Target, a 3-hydroxyacyl-CoA dehydrogenase family protein from Halostagnicola sp. A-GB9-2, possibly one domain of it: MQITVLGAGSMGHGIAQVSAMAGHDVVLRDINSEFVEDGLEGIRDNLQGGVDRDKVTETEMADTLARIEGTTDLEAAVEDADLVVEAVPEDMDLKQEVFADVEAAAGEETVIASNTSSL
Starting binder, a nanobody of 119 residues: QVQLVESGGGLVQPGGSLRLSCAASGFTLSDYGLYWVRQAPGKGPEWLSHMFAAGNTKKYTDSVKGRFTISRDNAKNTLYLQMNSLKPDDTAVYYCVAKDTYKAGVFYWGQGTQVTVSS

Folding the sequences together gives this model.
Amino acid sequence: MQITVLGAGSMGHGIAQVSAMAGHDVVLRDINSEFVEDGLEGIRDNLQGGVDRDKVTETEMADTLARIEGTTDLEAAVEDADLVVEAVPEDMDLKQEVFADVEAAAGEETVIASNTSSL
Amino acid sequence: QVQLVESGGGLVQPGGSLRLSCAASGFTLSDYGLYWVRQAPGKGPEWLSHMFAAGNTKKYTDSVKGRFTISRDNAKNTLYLQMNSLKPDDTAVYYCVAKDTYKAGVFYWGQGTQVTVSS
Repeated sequence: MQITVLGAGSMGHGIAQVSAMAGHDVVLRDINSEFVEDGLEGIRDNLQGGVDRDKVTETEMADTLARIEGTTDLEAAVEDADLVVEAVPEDMDLKQEVFADVEAAAGEETVIASNTSSL
Repeated sequence: QVQLVESGGGLVQPGGSLRLSCAASGFTLSDYGLYWVRQAPGKGPEWLSHMFAAGNTKKYTDSVKGRFTISRDNAKNTLYLQMNSLKPDDTAVYYCVAKDTYKAGVFYWGQGTQVTVSS
């Protein structure tokens, strides 16, 4: 299954990490390449910490990282996704804009989820 | 020195088949996101297929879906594109591309191999 996570902040890269550890292919997207790189580094640091504490093997870390790719391109990130998880900051105007862009780019069978507890 | 070298292009009749190869040196292909990209005369690049570093997902653009197959042989450090049912519209230079999994927006390109489909 391919899971796309929109937003590379602490929530987003955490979702990406656990999804990839579960064996899914993951695309982590944000609007800025520096945000994406910071998110990918955060995942790497978390996994390395697990390796240092004997909670994760080096092979598991390498396999997990091999399932994750970063991008800034929204259309490319969502057009073949099975699930899109929206993890942008709690700003309803921003969330609505992101949701509209995702619906325009995603396939008809793509499931779109938000991390907000209220709608 | 990181290098990607494509081979296997040539002249082929409509309906024919070709297998392109992309040999990598200076890096391990299974650590990278991998793509085949083609550029027809007078057109922009078309990103045909994508394989995650883990090798689990193979995406295809609609124009080649069902006819082209991306694959990788890790022991030979080589990426392949099997092209069946070739059409004149498939005439292009075909490029192998590797995406850095750590630095967003960093891609390594081969020099390309020409495929010409004509009777």

Both chains are numbered sequentially along the sequences shown, not by an antibody scheme. The structures and the outcomes below were all computed; nothing was measured.

The site on the target combined strand residues (Q2, D25 to V27, I68 to T71), helix residues (S33 to R44, L65 to R67) and the loop residues T72 and D80. It offered greasy patches beside many charges: D25, E37, E41, E69 and D80 were acidic, R44 and R67 basic. In the starting model, the binder's CDR2 lay along the strands. There, H50 hydrogen-bonded to E69, F52 packed against Q2, D25, V27 and E69, and A53 and A54 sat on A66. T57 and K59 hydrogen-bonded to D25 and Q2. CDR3 reached the helix, with Y102 on R44 and A104 against S33 and V36, while K99 bonded to the backbone of G70.

The first design joined T57V in CDR2 + T101A in CDR3. T57 had hydrogen-bonded to the target's D25, while T101 had only grazed L40. The pair was disfavored by the calculation, and the parent sequence stayed unchanged. The variant could not be placed with confidence, so its new contacts are unknown. Valine cannot hydrogen-bond through its side chain, which may have left D25 without a partner.

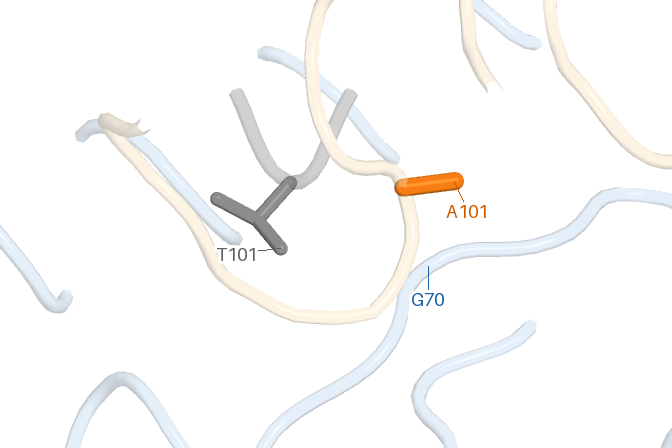
T101A in CDR3, with the old side chain gray, the new one orange and the target's G70 blue. Here and below, any dashes link polar atoms that lie close in one sampled model; only those that persist from model to model count as bonds in the text.

Next came G33T in CDR1 + F52W in CDR2. G33 had made slight contact with the target's E69, and F52 had packed against Q2, D25, V27 and E69. This was a poorer predicted binder than the parent sequence, which was kept. No reliable placement emerged. Both new side chains are larger, so crowding is a plausible cause, though the contacts cannot confirm it.

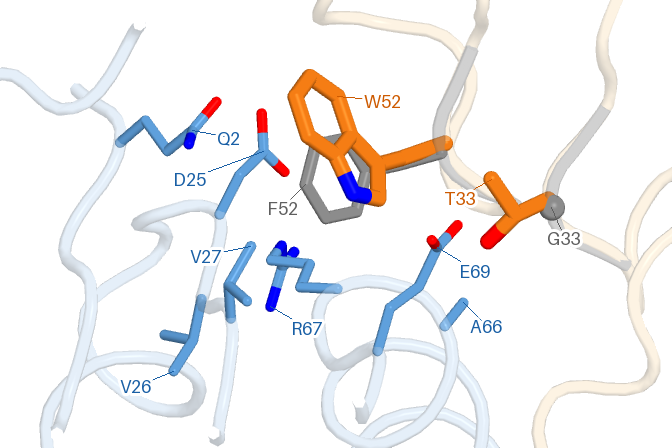
F52W and G33T laid onto the earlier pose, near the target's Q2, D25, V27, A66, R67 and E69.

The third design carried Y35L in CDR1 + A54L in CDR2. Y35 had brushed the target's E69; A54 had packed on A66 and R67 and shared a backbone-to-backbone hydrogen bond with A66. The change was predicted to weaken binding, and the parent sequence carried on. The model gave no dependable view of the new contacts. Leucine is much bulkier than alanine and may have fitted poorly at position 54.

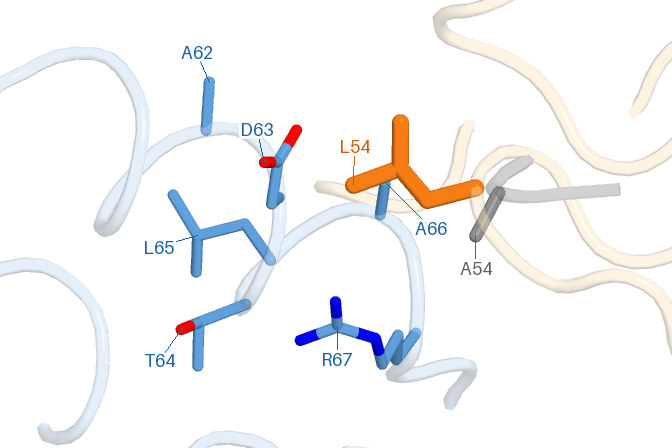
A54L laid onto the earlier pose, beside the target's L65, A66 and R67.

T57V was then tried with a different partner, K99S in CDR3. T57 had bonded to D25, and the K99 side chain had hydrogen-bonded to the backbone of the target's G70. The result was a predicted loss, so neither mutation was retained. The variant's position was uncertain. Serine is shorter than lysine and may not have reached G70, but the two mutations cannot be separated.

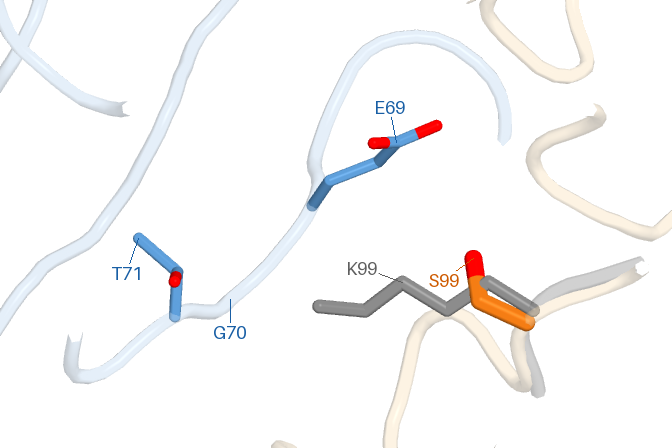
K99S in CDR3, near the target's E69, G70 and T71.

F52I + K59R changed two CDR2 residues. F52 had packed against Q2, D25, V27 and E69, while K59 had hydrogen-bonded to Q2 and packed on D80. The calculation disfavored the pair, leaving the parent sequence in place. No trustworthy contacts could be read for either residue. Isoleucine lacks the flat aromatic ring of phenylalanine, a possible reason for the loss; arginine kept the positive charge near D80, so charge alone does not explain it.

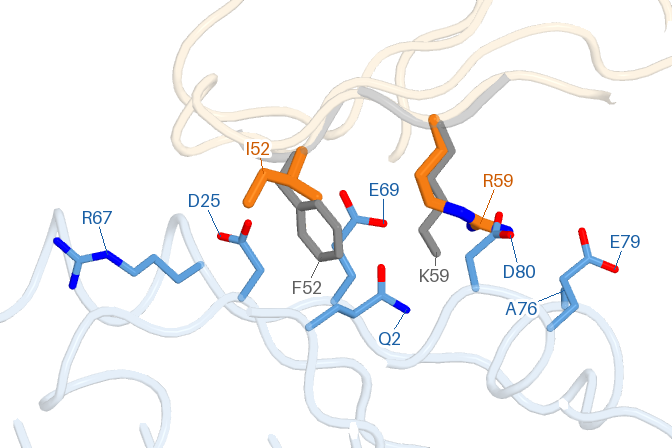
F52I and K59R laid onto the earlier pose, near the target's Q2, D25, E69 and D80.

In the next design, G33H in CDR1 was joined by A104N in CDR3. G33 had lightly touched E69. A104 had packed on S33 and V36, and its backbone had hydrogen-bonded to E37. The pair was predicted to be harmful and was dropped. Its pose was too uncertain to interpret. Asparagine is polar, which may suit the greasy side of V36 badly.

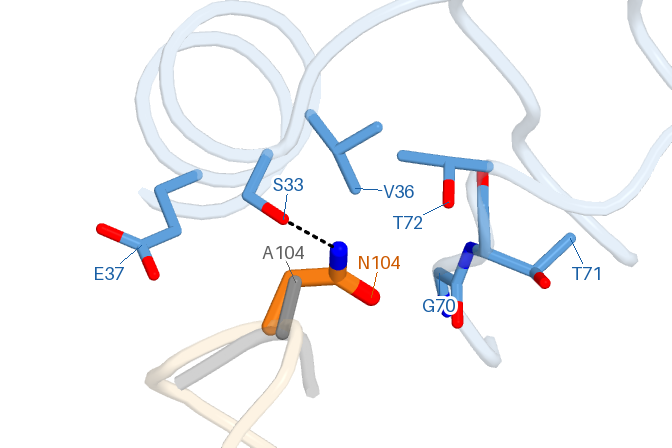
A104N in CDR3, facing the target's S33, V36, E37 and G70.

A53L + N56Y enlarged two CDR2 side chains. A53 had packed on the target's A66, and N56 had come near D25 and R67 without firm contact. This design was a poorer predicted binder, and the parent sequence was kept. Where the new side chains would settle remained unclear. Added bulk against A66 may have been hard to accommodate.

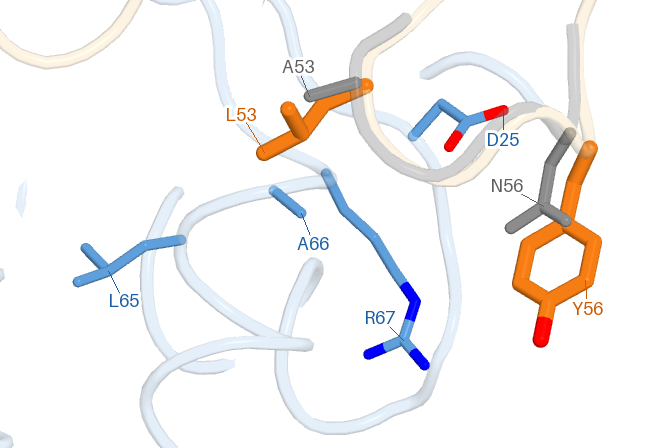
A53L and N56Y laid onto the earlier pose, near the target's D25, L65, A66 and R67.

G33A in CDR1 + T57K in CDR2 paired a small enlargement with a new positive charge. G33 had skimmed E69, and T57 had hydrogen-bonded to D25. Binding was predicted to weaken, and the parent sequence was not replaced. The model did not fix the variant's position. Lysine's charge is opposite to that of D25, so a simple charge argument would have expected a gain; the contacts do not explain the loss.

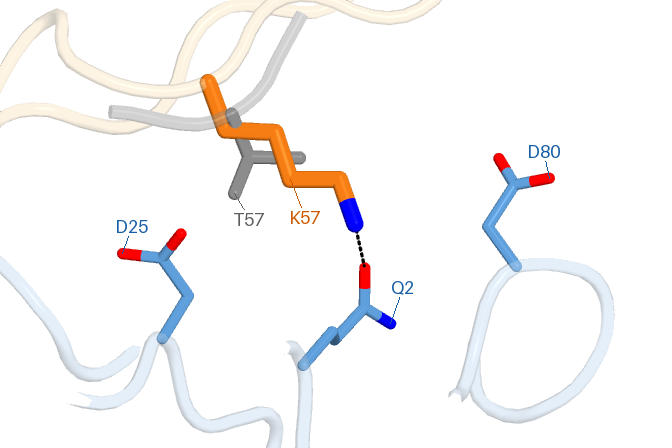
T57K in CDR2, near the target's Q2, D25 and D80.

G33Y in CDR1 + A53T in CDR2 followed. G33 had made marginal contact with E69, and A53 had packed on A66. The calculation gave a predicted loss, so both positions kept their earlier residues. There was no firm placement from which to read contacts. Tyrosine is far larger than glycine, and threonine bulkier than alanine, so lack of room is again a reasonable guess.

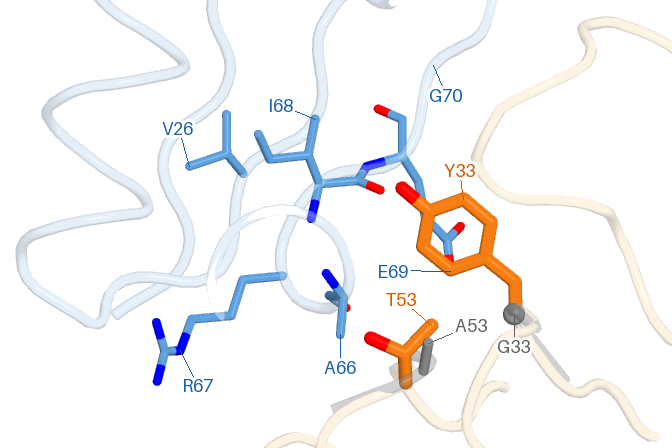
G33Y and A53T laid onto the earlier pose, near the target's A66, R67, E69 and G70.

F52Y + T57K returned to CDR2. F52 had packed on Q2, D25, V27 and E69, and T57 had bonded to D25. The pair was disfavored, and the parent sequence remained the reference. The new arrangement could not be resolved. Tyrosine kept the aromatic ring but added a polar hydroxyl, which may have been unwelcome beside V27; T57K could equally have been responsible.

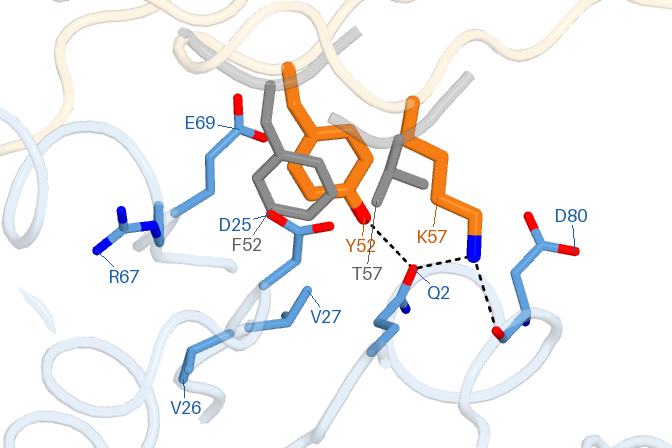
F52Y and T57K in CDR2, near the target's Q2, D25, V27, E69 and D80.

Y35R in CDR1 + K103E in CDR3 altered charge at two places. Y35 had just touched E69, and K103 had just touched E37. This was a predicted loss, and neither mutation was carried forward. New contacts could not be assigned. Glutamate at 103 would put a negative charge near the negative E37, which may have counted against the design, whereas arginine near E69 should have suited the charge there.

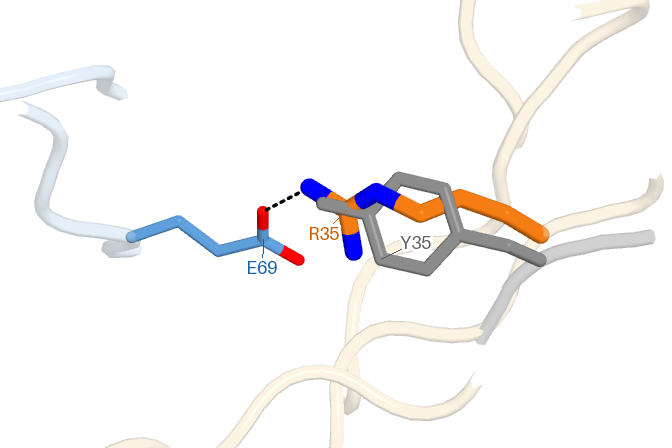
Y35R in CDR1, near the target's E69.

G33Y + Y35N changed two CDR1 residues, each of which had made only weak contact with E69. The design was predicted to be harmful, and the parent sequence stood. Its placement was not secure. The modest contacts of the old residues do not explain the loss; a bulky residue at 33 may have disturbed the loop.

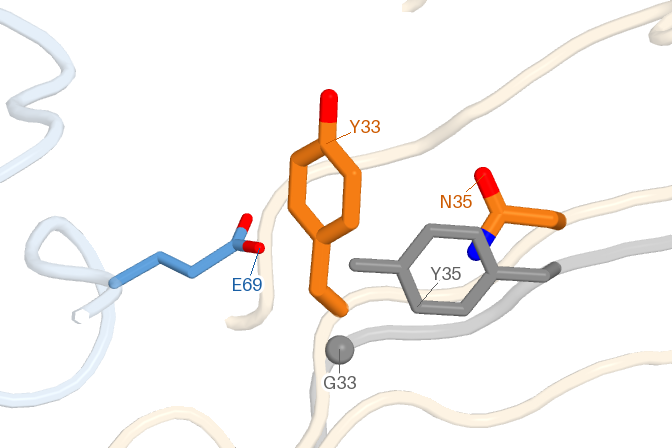
G33Y and Y35N in CDR1, near the target's E69.

Y102F + A104I made two CDR3 residues greasier. Y102 had packed on R44; A104 had packed on S33 and V36, with its backbone bonded to E37. The calculation strongly favored this design, a large predicted gain, and it became the parent sequence. F102 now packed on L40 and L65 as well as R44. I104 kept the backbone bond and S33 and V36, adding contacts with E37 and G70, while F52 gained R67. More nonpolar surface against L40, L65 and V36 probably helped, though the shares of the two mutations are unknown.

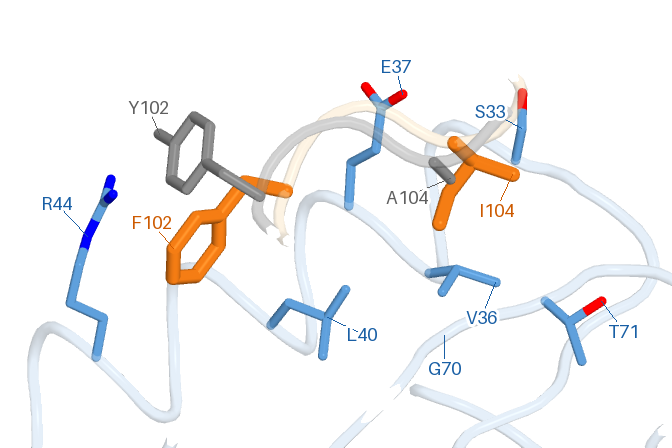
A104I and Y102F in CDR3, against the target's S33, V36, E37, L40, R44 and G70.

A54S in CDR2 + K103R in CDR3 were added to that sequence. A54 had packed on A66 and R67 and shared the backbone bond with A66; K103 had only grazed E37. This was a far better predicted binder and became the new parent sequence. S54 kept all the old contacts and gained a hydrogen bond to D25, while R103 still only grazed E37. The small polar side chain offers a likely reason, but K103R was not tested apart from it.

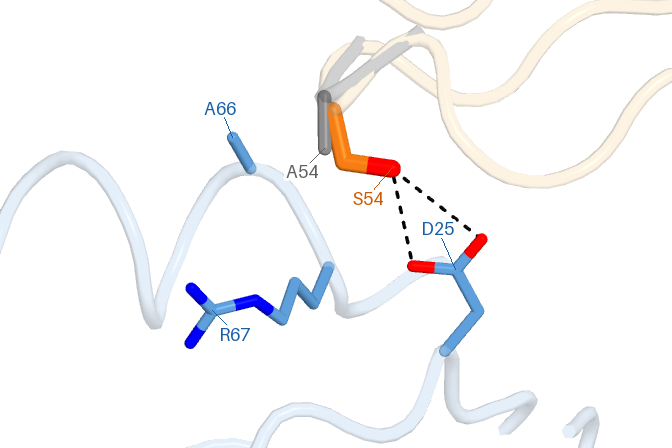
A54S in CDR2, near the target's D25, A66 and R67.

K59E in CDR2 + F102V in CDR3 came next. K59 had hydrogen-bonded to Q2 and packed on D80; F102 had packed on L40, R44 and L65. Binding was predicted to weaken greatly, and the parent sequence was retained. E59 kept both contacts but set a negative charge close to the negative D80. V102 only skimmed E37, L40 and R44, although F52 regained Q2. Charge repulsion and lost packing could each have contributed.

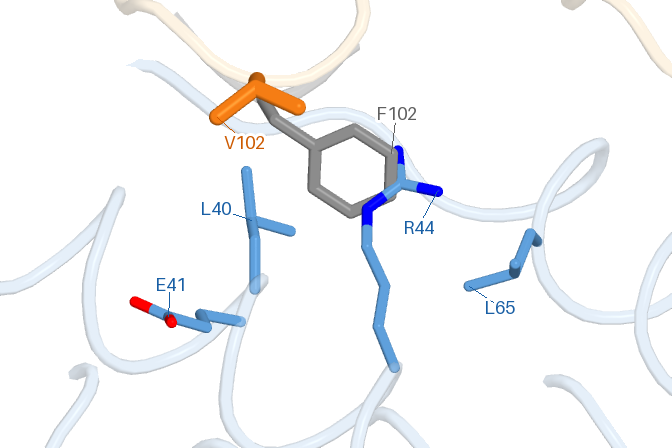
F102V in CDR3, near the target's L40, E41, R44 and L65.

S54R in CDR2 + I104L in CDR3 tested both loops. S54 had bonded to D25 and, through its backbone, to A66, while packing on A66 and R67. I104 had packed on S33, V36, E37 and G70, with a backbone bond to E37. The pair was strongly disfavored and not adopted. No reliable contacts were available. Arginine is large and shares its positive charge with R67, a possible source of trouble; the effect of leucine remains unclear.

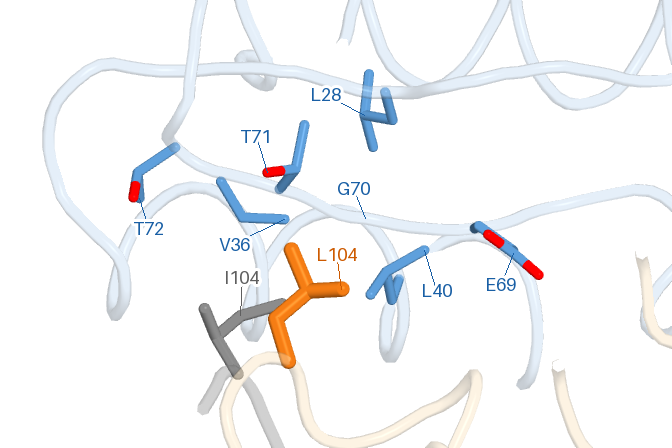
I104L laid onto the earlier pose, near the target's V36, L40, E69 and G70.

S54G in CDR2 + F102I in CDR3 removed a hydroxyl and an aromatic ring. S54 had held D25, A66 and R67, and F102 had packed on L40, R44 and L65. This was a much poorer predicted binder, so the parent sequence was unchanged. G54 kept only the backbone bond to A66, and I102 packed only on R44. F52 regained Q2, while K59 exchanged its bond to Q2 for one to the backbone of D80. The lost contacts fit the outcome, without dividing the blame.

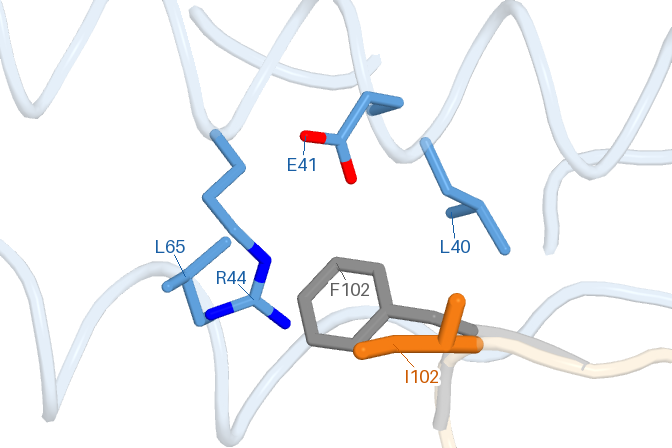
F102I in CDR3, near the target's L40, E41, R44 and L65.

The best design overall was therefore the starting sequence with A54S, Y102F, K103R and A104I, predicted to bind far better than the start: QVQLVESGGGLVQPGGSLRLSCAASGFTLSDYGLYWVRQAPGKGPEWLSHMFASGNTKKYTDSVKGRFTISRDNAKNTLYLQMNSLKPDDTAVYYCVAKDTFRIGVFYWGQGTQVTVSS

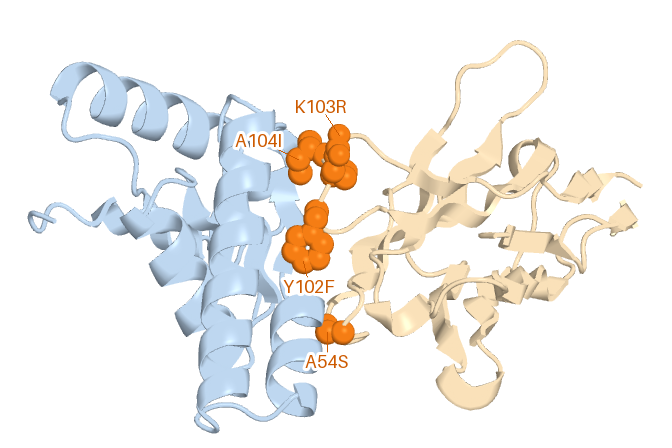
The whole final complex, with the target pale blue, the binder pale orange and the changed side chains as orange spheres.

For this target, the predictions favor a greasy CDR3 tip set against the helix and a compact, polar-edged CDR2 along the strands. Position 102 favored phenylalanine, packed on L40, R44 and L65; valine and isoleucine lost contacts there, and tyrosine had reached less. Position 104 favored isoleucine over the original alanine, while asparagine and leucine appeared only in disfavored pairs. Position 54 favored serine, small enough to stay near A66 and able to bond to D25; glycine lost that bond, and leucine and arginine may be too large.

Elsewhere, keeping the original residues is the safer reading: F52 for its aromatic packing, A53 for its small size, T57 for its bonds to D25, K59 for Q2 and D80, and K99 for the backbone of G70. H50, bonded to E69, was never varied. G33 and Y35 touched the target little, yet every design that changed them was disfavored. Avoid bulk at 33, 53 and 54, and negative charge near D80 or E37. Most of these cautions come from paired mutations, so single changes would be the clearest next test.